# Substitutions in a 64-residue minibinder against a bacterial transcription elongation factor

The target is a transcription elongation factor from a Saprospirales bacterium; the sequence used may be a single domain of it.

Target sequence: MKRNPKKEIFDACVKRQEELIDNFTNEIETVEKEMNDRDNMPSQTDHNPAAEQLAMYNELKKELEFLKYEMRVLEELDIEKEYTEVAPGAVVVTDKRTFFVCVSIEEVGISGDKKVFGLSTEAPIYASMKGKKKGEDFQFRSYHYKVLDVY

Starting minibinder: VSRRAMELLIRAFIRGAQFYRGLDLEEVRRLLIEFVRRVFGPGEPERIVSLREEDGEIVFEVRD

Folding the sequences together gives this model.
């Protein structure tokens, strides 16, 4: 019934994504310092050799690159556009979860003690909801969803 | 190995598996074992990470 403004939802998603980018950036810097201090404790028993540390560093860098790509996808959305059917940039209120179709974002809190999830168009569940309108339903795996609102 | 780095990477893995690939708990558990071994080295991943389903969402805890 009462809609949260799409800008509020968008801003919450951007903030969550910025925090995640910051977390990965800081951790990469920490690992870089540890790699530069490589002979810090040569006699220790270590089950994390240089190859494992390098693998972890590379995975962190890969994920940071992807998070930055996702931020660009967010920034390119037209949040002023209203939708009557599920499409990129729409907010989809269901009887289970509320989705914002943008990129994959873990649960974020919004005003009114409500929660929203970012949903990528690459997600398999998106194929089940694409084009649906208020009052329609869809099924994904064993779960049945009723679309209560789209905007 | 940094505990914080491990937690960040495991969270990113689970996010991708759950929300981009739509995998269920058992599928995520199986693939997470491989990921942990590849990135963090040999060992018993189930002693490092536990998974459960909570309100239809997969959550994890990093053990000791």
């Amino acid at each position: 019934m009462k809609r949260n403004p799409k800008k509020e939802i968008f801003d919450a998603c951007v903030k969550r994504q910025e925090e995640l980018i910051d977390n990965f950036t800081n951790e990469i810097e920490t690992v870089e310092k540890e790699m530069n201090d490589r002979d810090n404790m040569p006699s220790q028993t270590d089950h994390n050799p240089a190859a494992e540390q390098l693998a972890m560093y590379n995975e962190l860098k890969k994920e940071l690159e992807f998070l930055k790509y996702e931020m660009r996808v967010l920034e390119e959305l037209d949040i002023e556009k209203e939708y009557t059917e599920v499409a990129p940039g729409a907010v989809v209120v269901t009887d289970k979860r509320t989705f914002f179709v943008c990129v994959s974002i873990e649960e974020v809190g919004i005003s009114g003690d409500k929660k929203v999830f970012g949903l990528s168009t690459e997600a398999p569940i998106y194929a089940s909801m694409k084009g649906k309108k208020k009052g329609e339903d869809f099924q994904f795996r064993s779960y049945h969803y009723k679309v209560l609102d789209v905007y | 190995v940094s505990r914080r780095a491990m937690e960040l990477l495991i969270r990113a893995f689970i996010r991708g598996a759950q929300f981009y690939r739509g995998l269920d708990l058992e599928e995520v558990r199986r693939l997470l074992i491989e990921f942990v071994r590849r990135v963090f080295g040999p060992g018993e991943p189930e002693r490092i990470v536990s998974l459960r389903e909570e309100d239809g969402e997969i959550v994890f805890e990093v053990r000791d």

Every structure and every ranking below was computed, not measured, so gains and losses are predictions and actual binding remains unknown.

## A to K at position 12, with R to E at position 38

The first mutant carried two substitutions. A12, midway along the binder's first helix, lay against the target's E63. R38, on the second helix, formed a salt bridge with the target's E59. The mutant exchanged a small neutral residue for a long positive one at position 12, and a positive residue for a negative one at position 38.

The result was a predicted loss against the starting design, which remained the working design. The mutant could not be placed reliably on the target, so its new contacts cannot be described. The R38E change probably contributed, since it sets a negative charge where a positive one had faced E59, but the two substitutions were not separated.

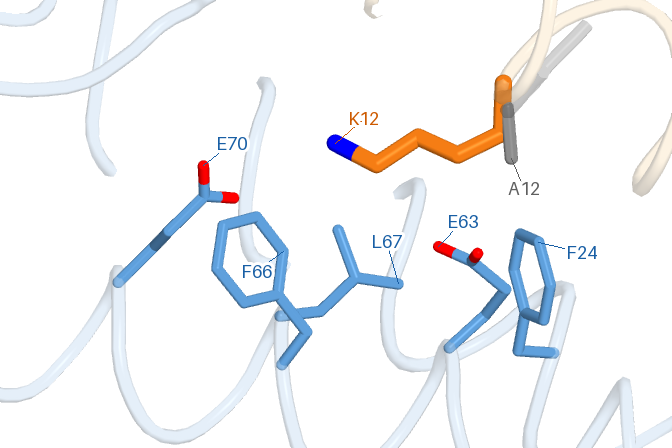
A to K at position 12, with the old side chain in gray, the new one in orange and target residues, including E63, F66 and E70, in blue. Throughout, dashed lines are the polar contacts of just the one model drawn; the discussion ignores those that don't recur across predictions.

## E to D at position 27

Binder residue E27 sits on the second helix and had no lasting contact with the target. The substitution to D kept the negative charge and shortened the side chain.

No clear change was predicted, and the working design was kept. D27 also had no lasting contact. A conservative swap at a position that does not engage the target would be expected to matter little.

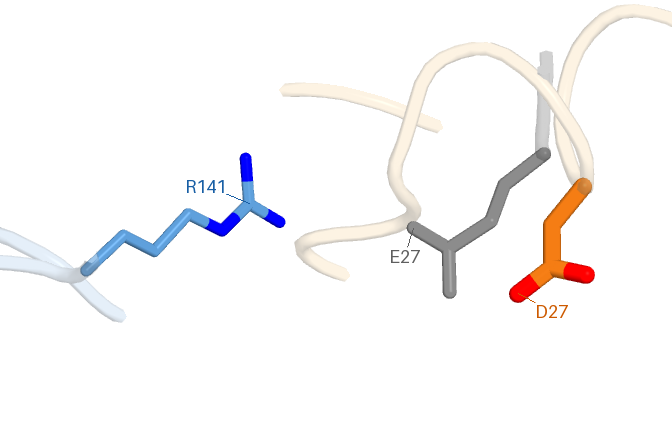
E to D at position 27 of the binder, shown with target residue R141.

## R to Q at position 4, with L to E at position 9

Both substitutions fell on the first helix. R4 made a hydrogen bond to the target's N23. L9 rested against M56, E59 and L60 of the target, a patch that is greasy apart from one acid. The mutant replaced R4 with neutral, polar Q and L9 with negatively charged E.

This was a large predicted loss, and neither substitution was carried forward. Again the mutant had no dependable placement, so the new contacts are unknown. A likely reason is that E9 puts a charge among nonpolar side chains and beside the like-charged E59. How much the loss of R4 added cannot be told from this pair.

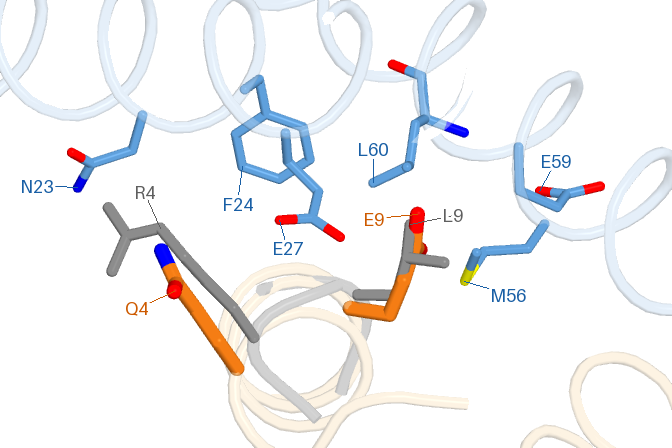
R to Q at position 4 and L to E at position 9, shown with target residues N23, F24, E27, M56, E59 and L60.

## G to I at position 22

G22 lies in the loop after the first helix, where its backbone formed a hydrogen bond to the target's R141. The substitution put a bulky, branched, nonpolar side chain at that point.

A predicted loss followed, and G22 was retained in the working design. I22 lay against the target's P124, but the backbone hydrogen bond to R141 was gone. Nearby, the binder's Y20 lost its contact with F66 and its hydrogen bond to E70, and touched A123 instead. The added bulk probably disturbed this junction, and one new nonpolar contact did not make up for it.

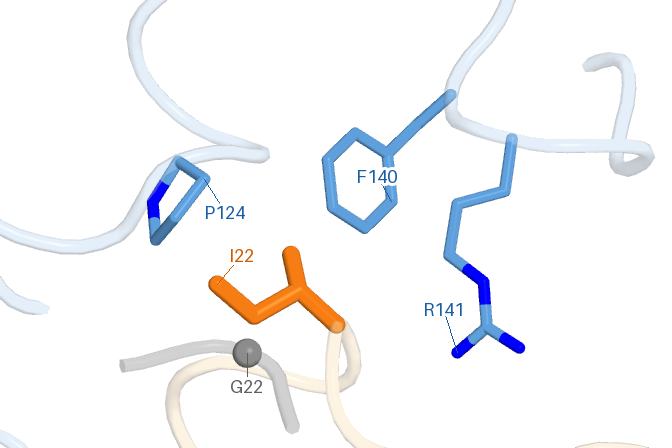
G to I at position 22, shown with target residues P124, F140 and R141.

## G to R at position 16, with V to I at position 62

G16 is on the first helix and had no lasting contact with the target. V62, on the binder's second strand, had none either. The mutant gained a long, positively charged side chain at position 16 and a slightly larger nonpolar one at position 62.

Together the substitutions brought a predicted gain, and both entered the working design. R16 formed a salt bridge with the target's E63 and lay against F66, while I62 still made no lasting contact. The binder's R11 lost some of its close contact with E106 but kept its salt bridge there. The long side chain at position 16 may have helped by covering target surface that glycine could not reach, though the share due to I62 is unresolved.

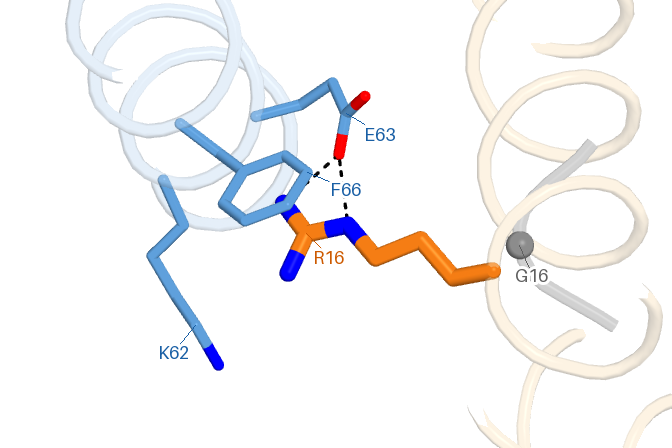
G to R at position 16, shown with target residues K62, E63 and F66.

## R to G at position 11

R11, on the first helix, formed a salt bridge with the target's E106. The substitution to G removed the whole side chain and its charge.

The mutant ranked level with the working design, which stayed unchanged. G11 had no lasting contact with the target. Elsewhere, the backbone of the binder's D55 formed a hydrogen bond to R97. The salt bridge to E106 therefore seems to carry little weight in the prediction, perhaps because other charged contacts remain along the helix.

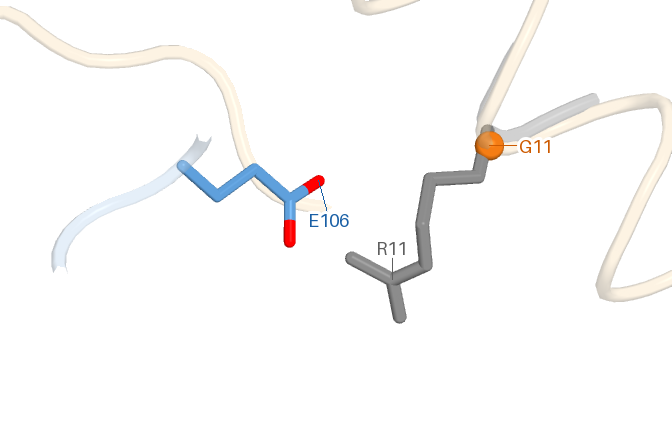
R to G at position 11, shown with target residue E106.

## F to G at position 19

F19 is near the end of the first helix. In the working design its large aromatic ring made only slight contact with S104, E122, A123 and P124 of the target. The substitution took the ring away.

Here there was a predicted gain, and G19 was carried forward. The glycine itself came only marginally close to S104, S120 and A123. Around it, the binder's R11 regained close contact with E106 and R15 settled against S104, while R4 lost its contact with E27. One plausible reading is that a bulky nonpolar ring was poorly used beside this partly polar surface, and that a smaller residue suited it better.

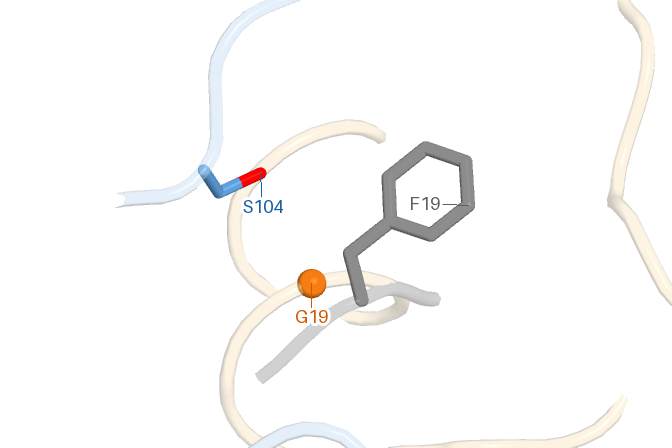
F to G at position 19, shown with target residue S104.

## G to P at position 19, with E to A at position 54

The next mutant returned to position 19, where G19 made only marginal contact with S104, S120 and A123, and placed a rigid proline there. It also changed E54, on the first strand, which just reached the target's Y143, to the small, uncharged A.

A predicted loss resulted, and the working design kept G19 and E54. P19 still made only slight contact, now with S104, A123 and P124, and A54 had no lasting contact. Two contacts appeared elsewhere: R4 against the target's E27, and a salt bridge from R16 to E70. These did not offset the loss. Proline fits poorly within helices, which may be part of the cause, but E54A could also have contributed.

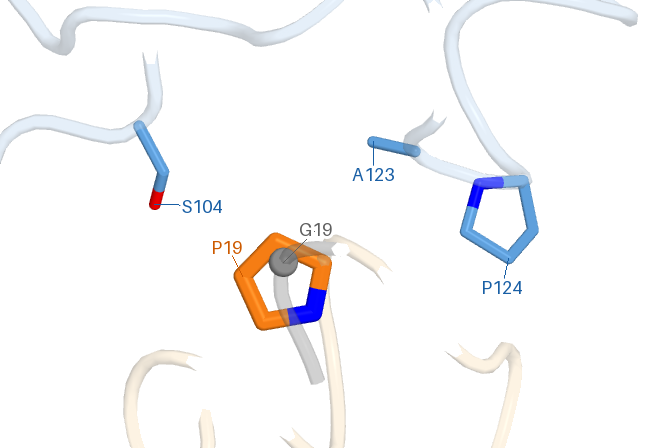
G to P at position 19, shown with target residues S104, A123 and P124.

## R to K at position 38

R38, on the second helix, held a salt bridge with the target's E59. The substitution to K preserved the positive charge in a different side chain.

The prediction showed no clear change, and R38 stayed in the working design. K38 made the same salt bridge, although it also came near the target's K62, which has the same charge. The retained attraction to E59 probably explains why the swap was tolerated.

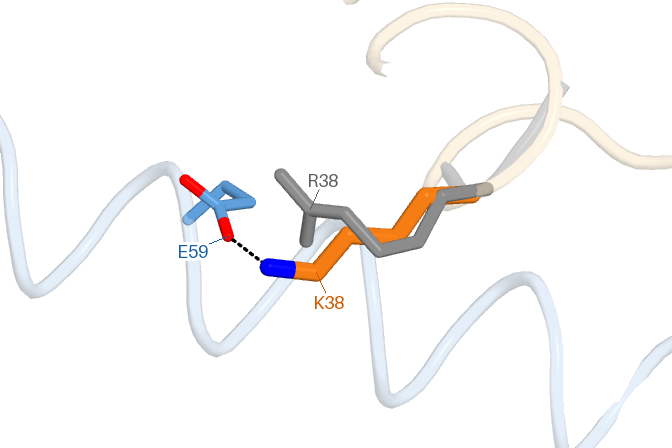
R to K at position 38, shown with target residue E59.

## R to Y at position 16

In the working design, R16 formed a salt bridge with the target's E63 and lay against F66. The substitution replaced the positive charge with an aromatic ring.

Neither gain nor loss was clear, and R16 was kept. Y16 lost the salt bridge but still covered F66. The binder's R4 now touched the target's E27, R15 touched E106, and the binder's own E27 formed a salt bridge with the target's R141; E57, in turn, lost its close contact with R97. Contact with F66, which both side chains can make, may matter more at this position than the charge does.

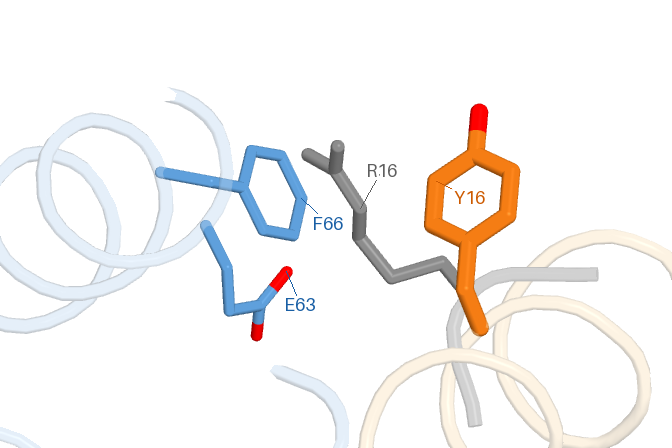
R to Y at position 16, shown with target residues E63 and F66.

## S to N at position 2, with V to I at position 49

S2 lies in the loop before the first helix and made a hydrogen bond to the target's E27. V49, on the first strand, had no lasting contact with the target. The mutant exchanged S2 for the larger polar N, and V49 for the slightly larger nonpolar I.

The pair gave a predicted gain, and both substitutions joined the working design. N2 lost the hydrogen bond and only grazed M56; I49 remained without target contact. Elsewhere, R4 came to rest against the target's E27, and the backbone of D55 formed a hydrogen bond to R97. The direct contacts of the two changed residues do not explain the gain, and it cannot be assigned to either one.

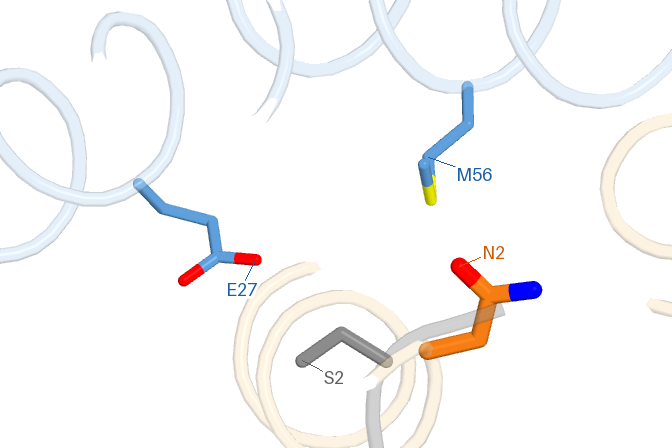
S to N at position 2, shown with target residues E27 and M56.

## Y to G at position 20

Y20, near the end of the first helix, was among the most connected residues of the binder. Its side chain lay against F66, E70, S104, S120 and E122 of the target, and made hydrogen bonds to E70 and to the backbone of S104. The substitution to G removed all of it.

The mutant showed a predicted loss, so Y20 was retained. G20 only skimmed E122, A123 and P124. R16 formed a salt bridge with E70, but R15 lost its salt bridge with E63, and E57 lost the one with R97. The likely reason is the loss of a side chain that combined aromatic contact with hydrogen bonding.

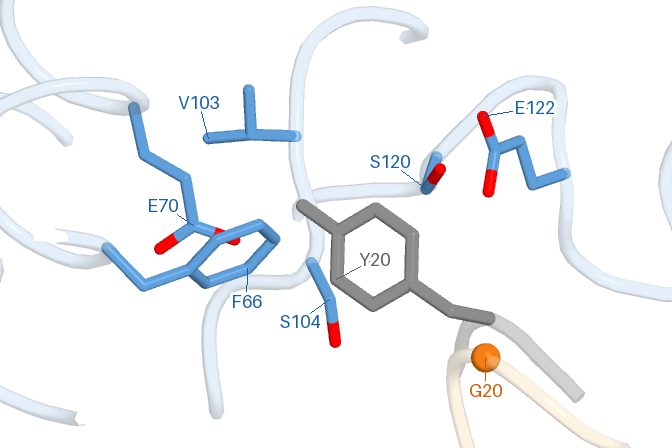
Y to G at position 20, shown with target residues F66, E70, V103, S104, S120 and E122.

## L to I at position 23, with G to A at position 41

Both positions are in loops. L23 made slight contact with the target's R141, and G41 made slight contact with E52. The mutant changed the shape of the nonpolar side chain at position 23 and added a methyl group at position 41.

A predicted loss was the outcome, and neither substitution was kept. I23 touched R141 as lightly as before, while A41 pressed more closely against E52. The contacts do not account for the loss, and the two substitutions were not tested apart.

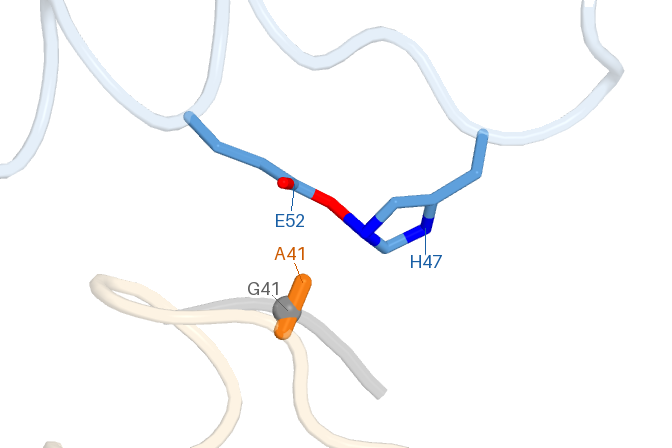
G to A at position 41, shown with target residues H47 and E52.

## N to G at position 2

N2, in the loop before the first helix, only grazed the target's M56. The substitution to G left no side chain there.

The prediction was essentially unchanged, and N2 stayed. G2 had no lasting contact with the target, while R15 gained contact with E106. The N2 side chain probably contributes little, in keeping with how lightly it touched M56.

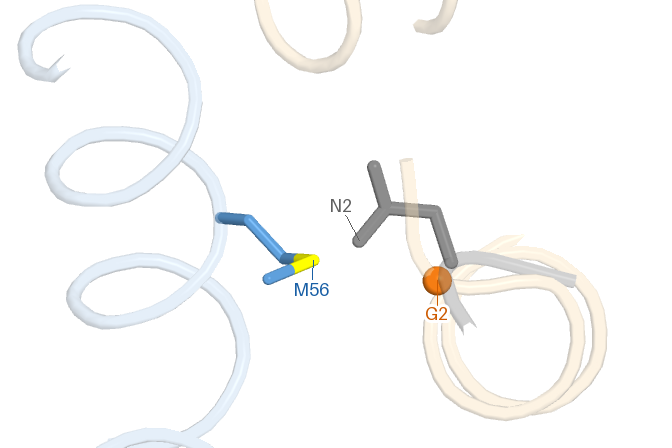
N to G at position 2, shown with target residue M56.

## Y to A at position 20

This mutant tested Y20 again, with its contacts to F66, E70, S104, S120 and E122 and its hydrogen bonds to E70 and the backbone of S104. Alanine keeps only a methyl group and, unlike glycine, is at ease in a helix.

Once more there was a predicted loss, and the working design kept its tyrosine. A20 made only faint contact with E122, A123 and P124, although R16 again formed a salt bridge with E70. Since alanine did no better than hold a losing rank, as glycine had, the missing tyrosine side chain is a more likely cause than glycine's flexibility.

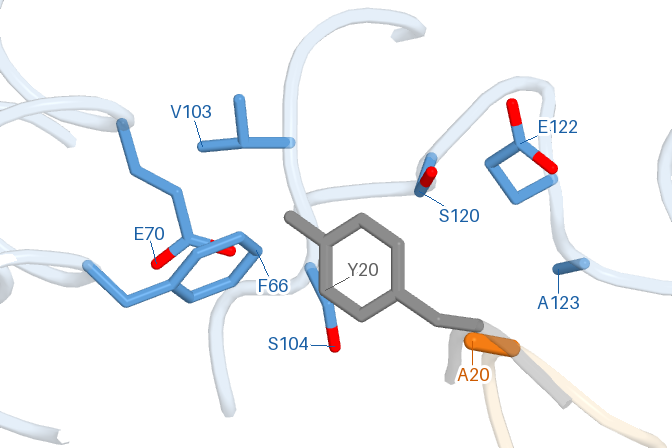
Y to A at position 20, shown with target residues F66, E70, V103, S104, S120, E122 and A123.

## P to V at position 42

P42 lies in the loop after the second helix and made slight contact with the target's E52. The substitution replaced a rigid ring with a branched, nonpolar side chain.

It produced a predicted gain, and V42 was added to the working design. V42 had no lasting contact with the target, so the contacts do not explain the improvement.

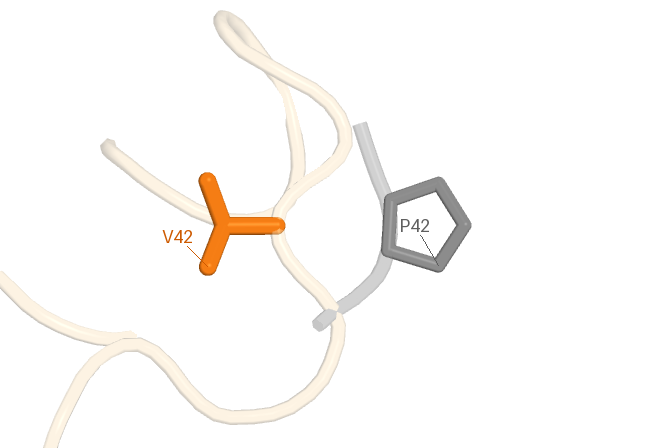
P to V at position 42, with the old binder laid onto the new pose; no target residue is close enough to be drawn.

## The final design

The last working design was the best overall, with a large predicted gain over the starting design. It carries S2N, G16R, F19G, P42V, V49I and V62I.

Final minibinder: VNRRAMELLIRAFIRRAQGYRGLDLEEVRRLLIEFVRRVFGVGEPERIISLREEDGEIVFEIRD

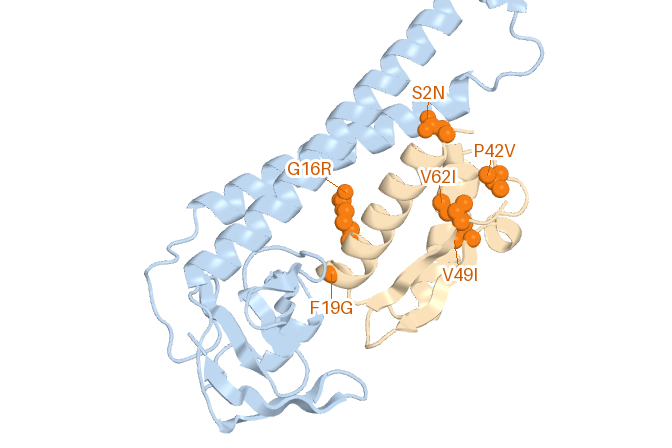
The whole final complex, with the target in pale blue, the binder in pale orange and the side chains that differ from the start as orange spheres.

## What this target favors in a binder

The predictions favor a first helix that combines positive and nonpolar side chains. The target offers it a row of acids (E27, E59, E63, E70 and E106) interspersed with nonpolar residues such as F24, M56, L60 and F66. In the final model, R4, R11, R15 and R16 meet the acids, while A5, L8 and L9 cover nonpolar surface. The charged contacts are not equally important: R11 could be lost without a clear change.

Position 20 has the firmest support. Tyrosine reaches F66, E70 and S104 together, and both smaller replacements were predicted losses. Position 16 favors a long side chain that covers F66; arginine and tyrosine ranked alike, although the original gain over glycine came together with V62I. Position 38 favors a positive charge facing E59, from either arginine or lysine.

Glycine is favored at position 22, where its backbone bonds to R141, and at position 19, where it outranked phenylalanine. Proline at 19 fared worse, but only alongside E54A. Position 2 tolerates asparagine or glycine equally, so its side chain needs little attention. Valine is favored over proline at position 42 for reasons the contacts do not show.

The main thing to avoid is negative charge facing the target's acids or its nonpolar patch. Both mutants that introduced it, with L9E and with R38E, were predicted losses, though each carried a second substitution. Bulk at position 22 is also best avoided, as is trimming position 20.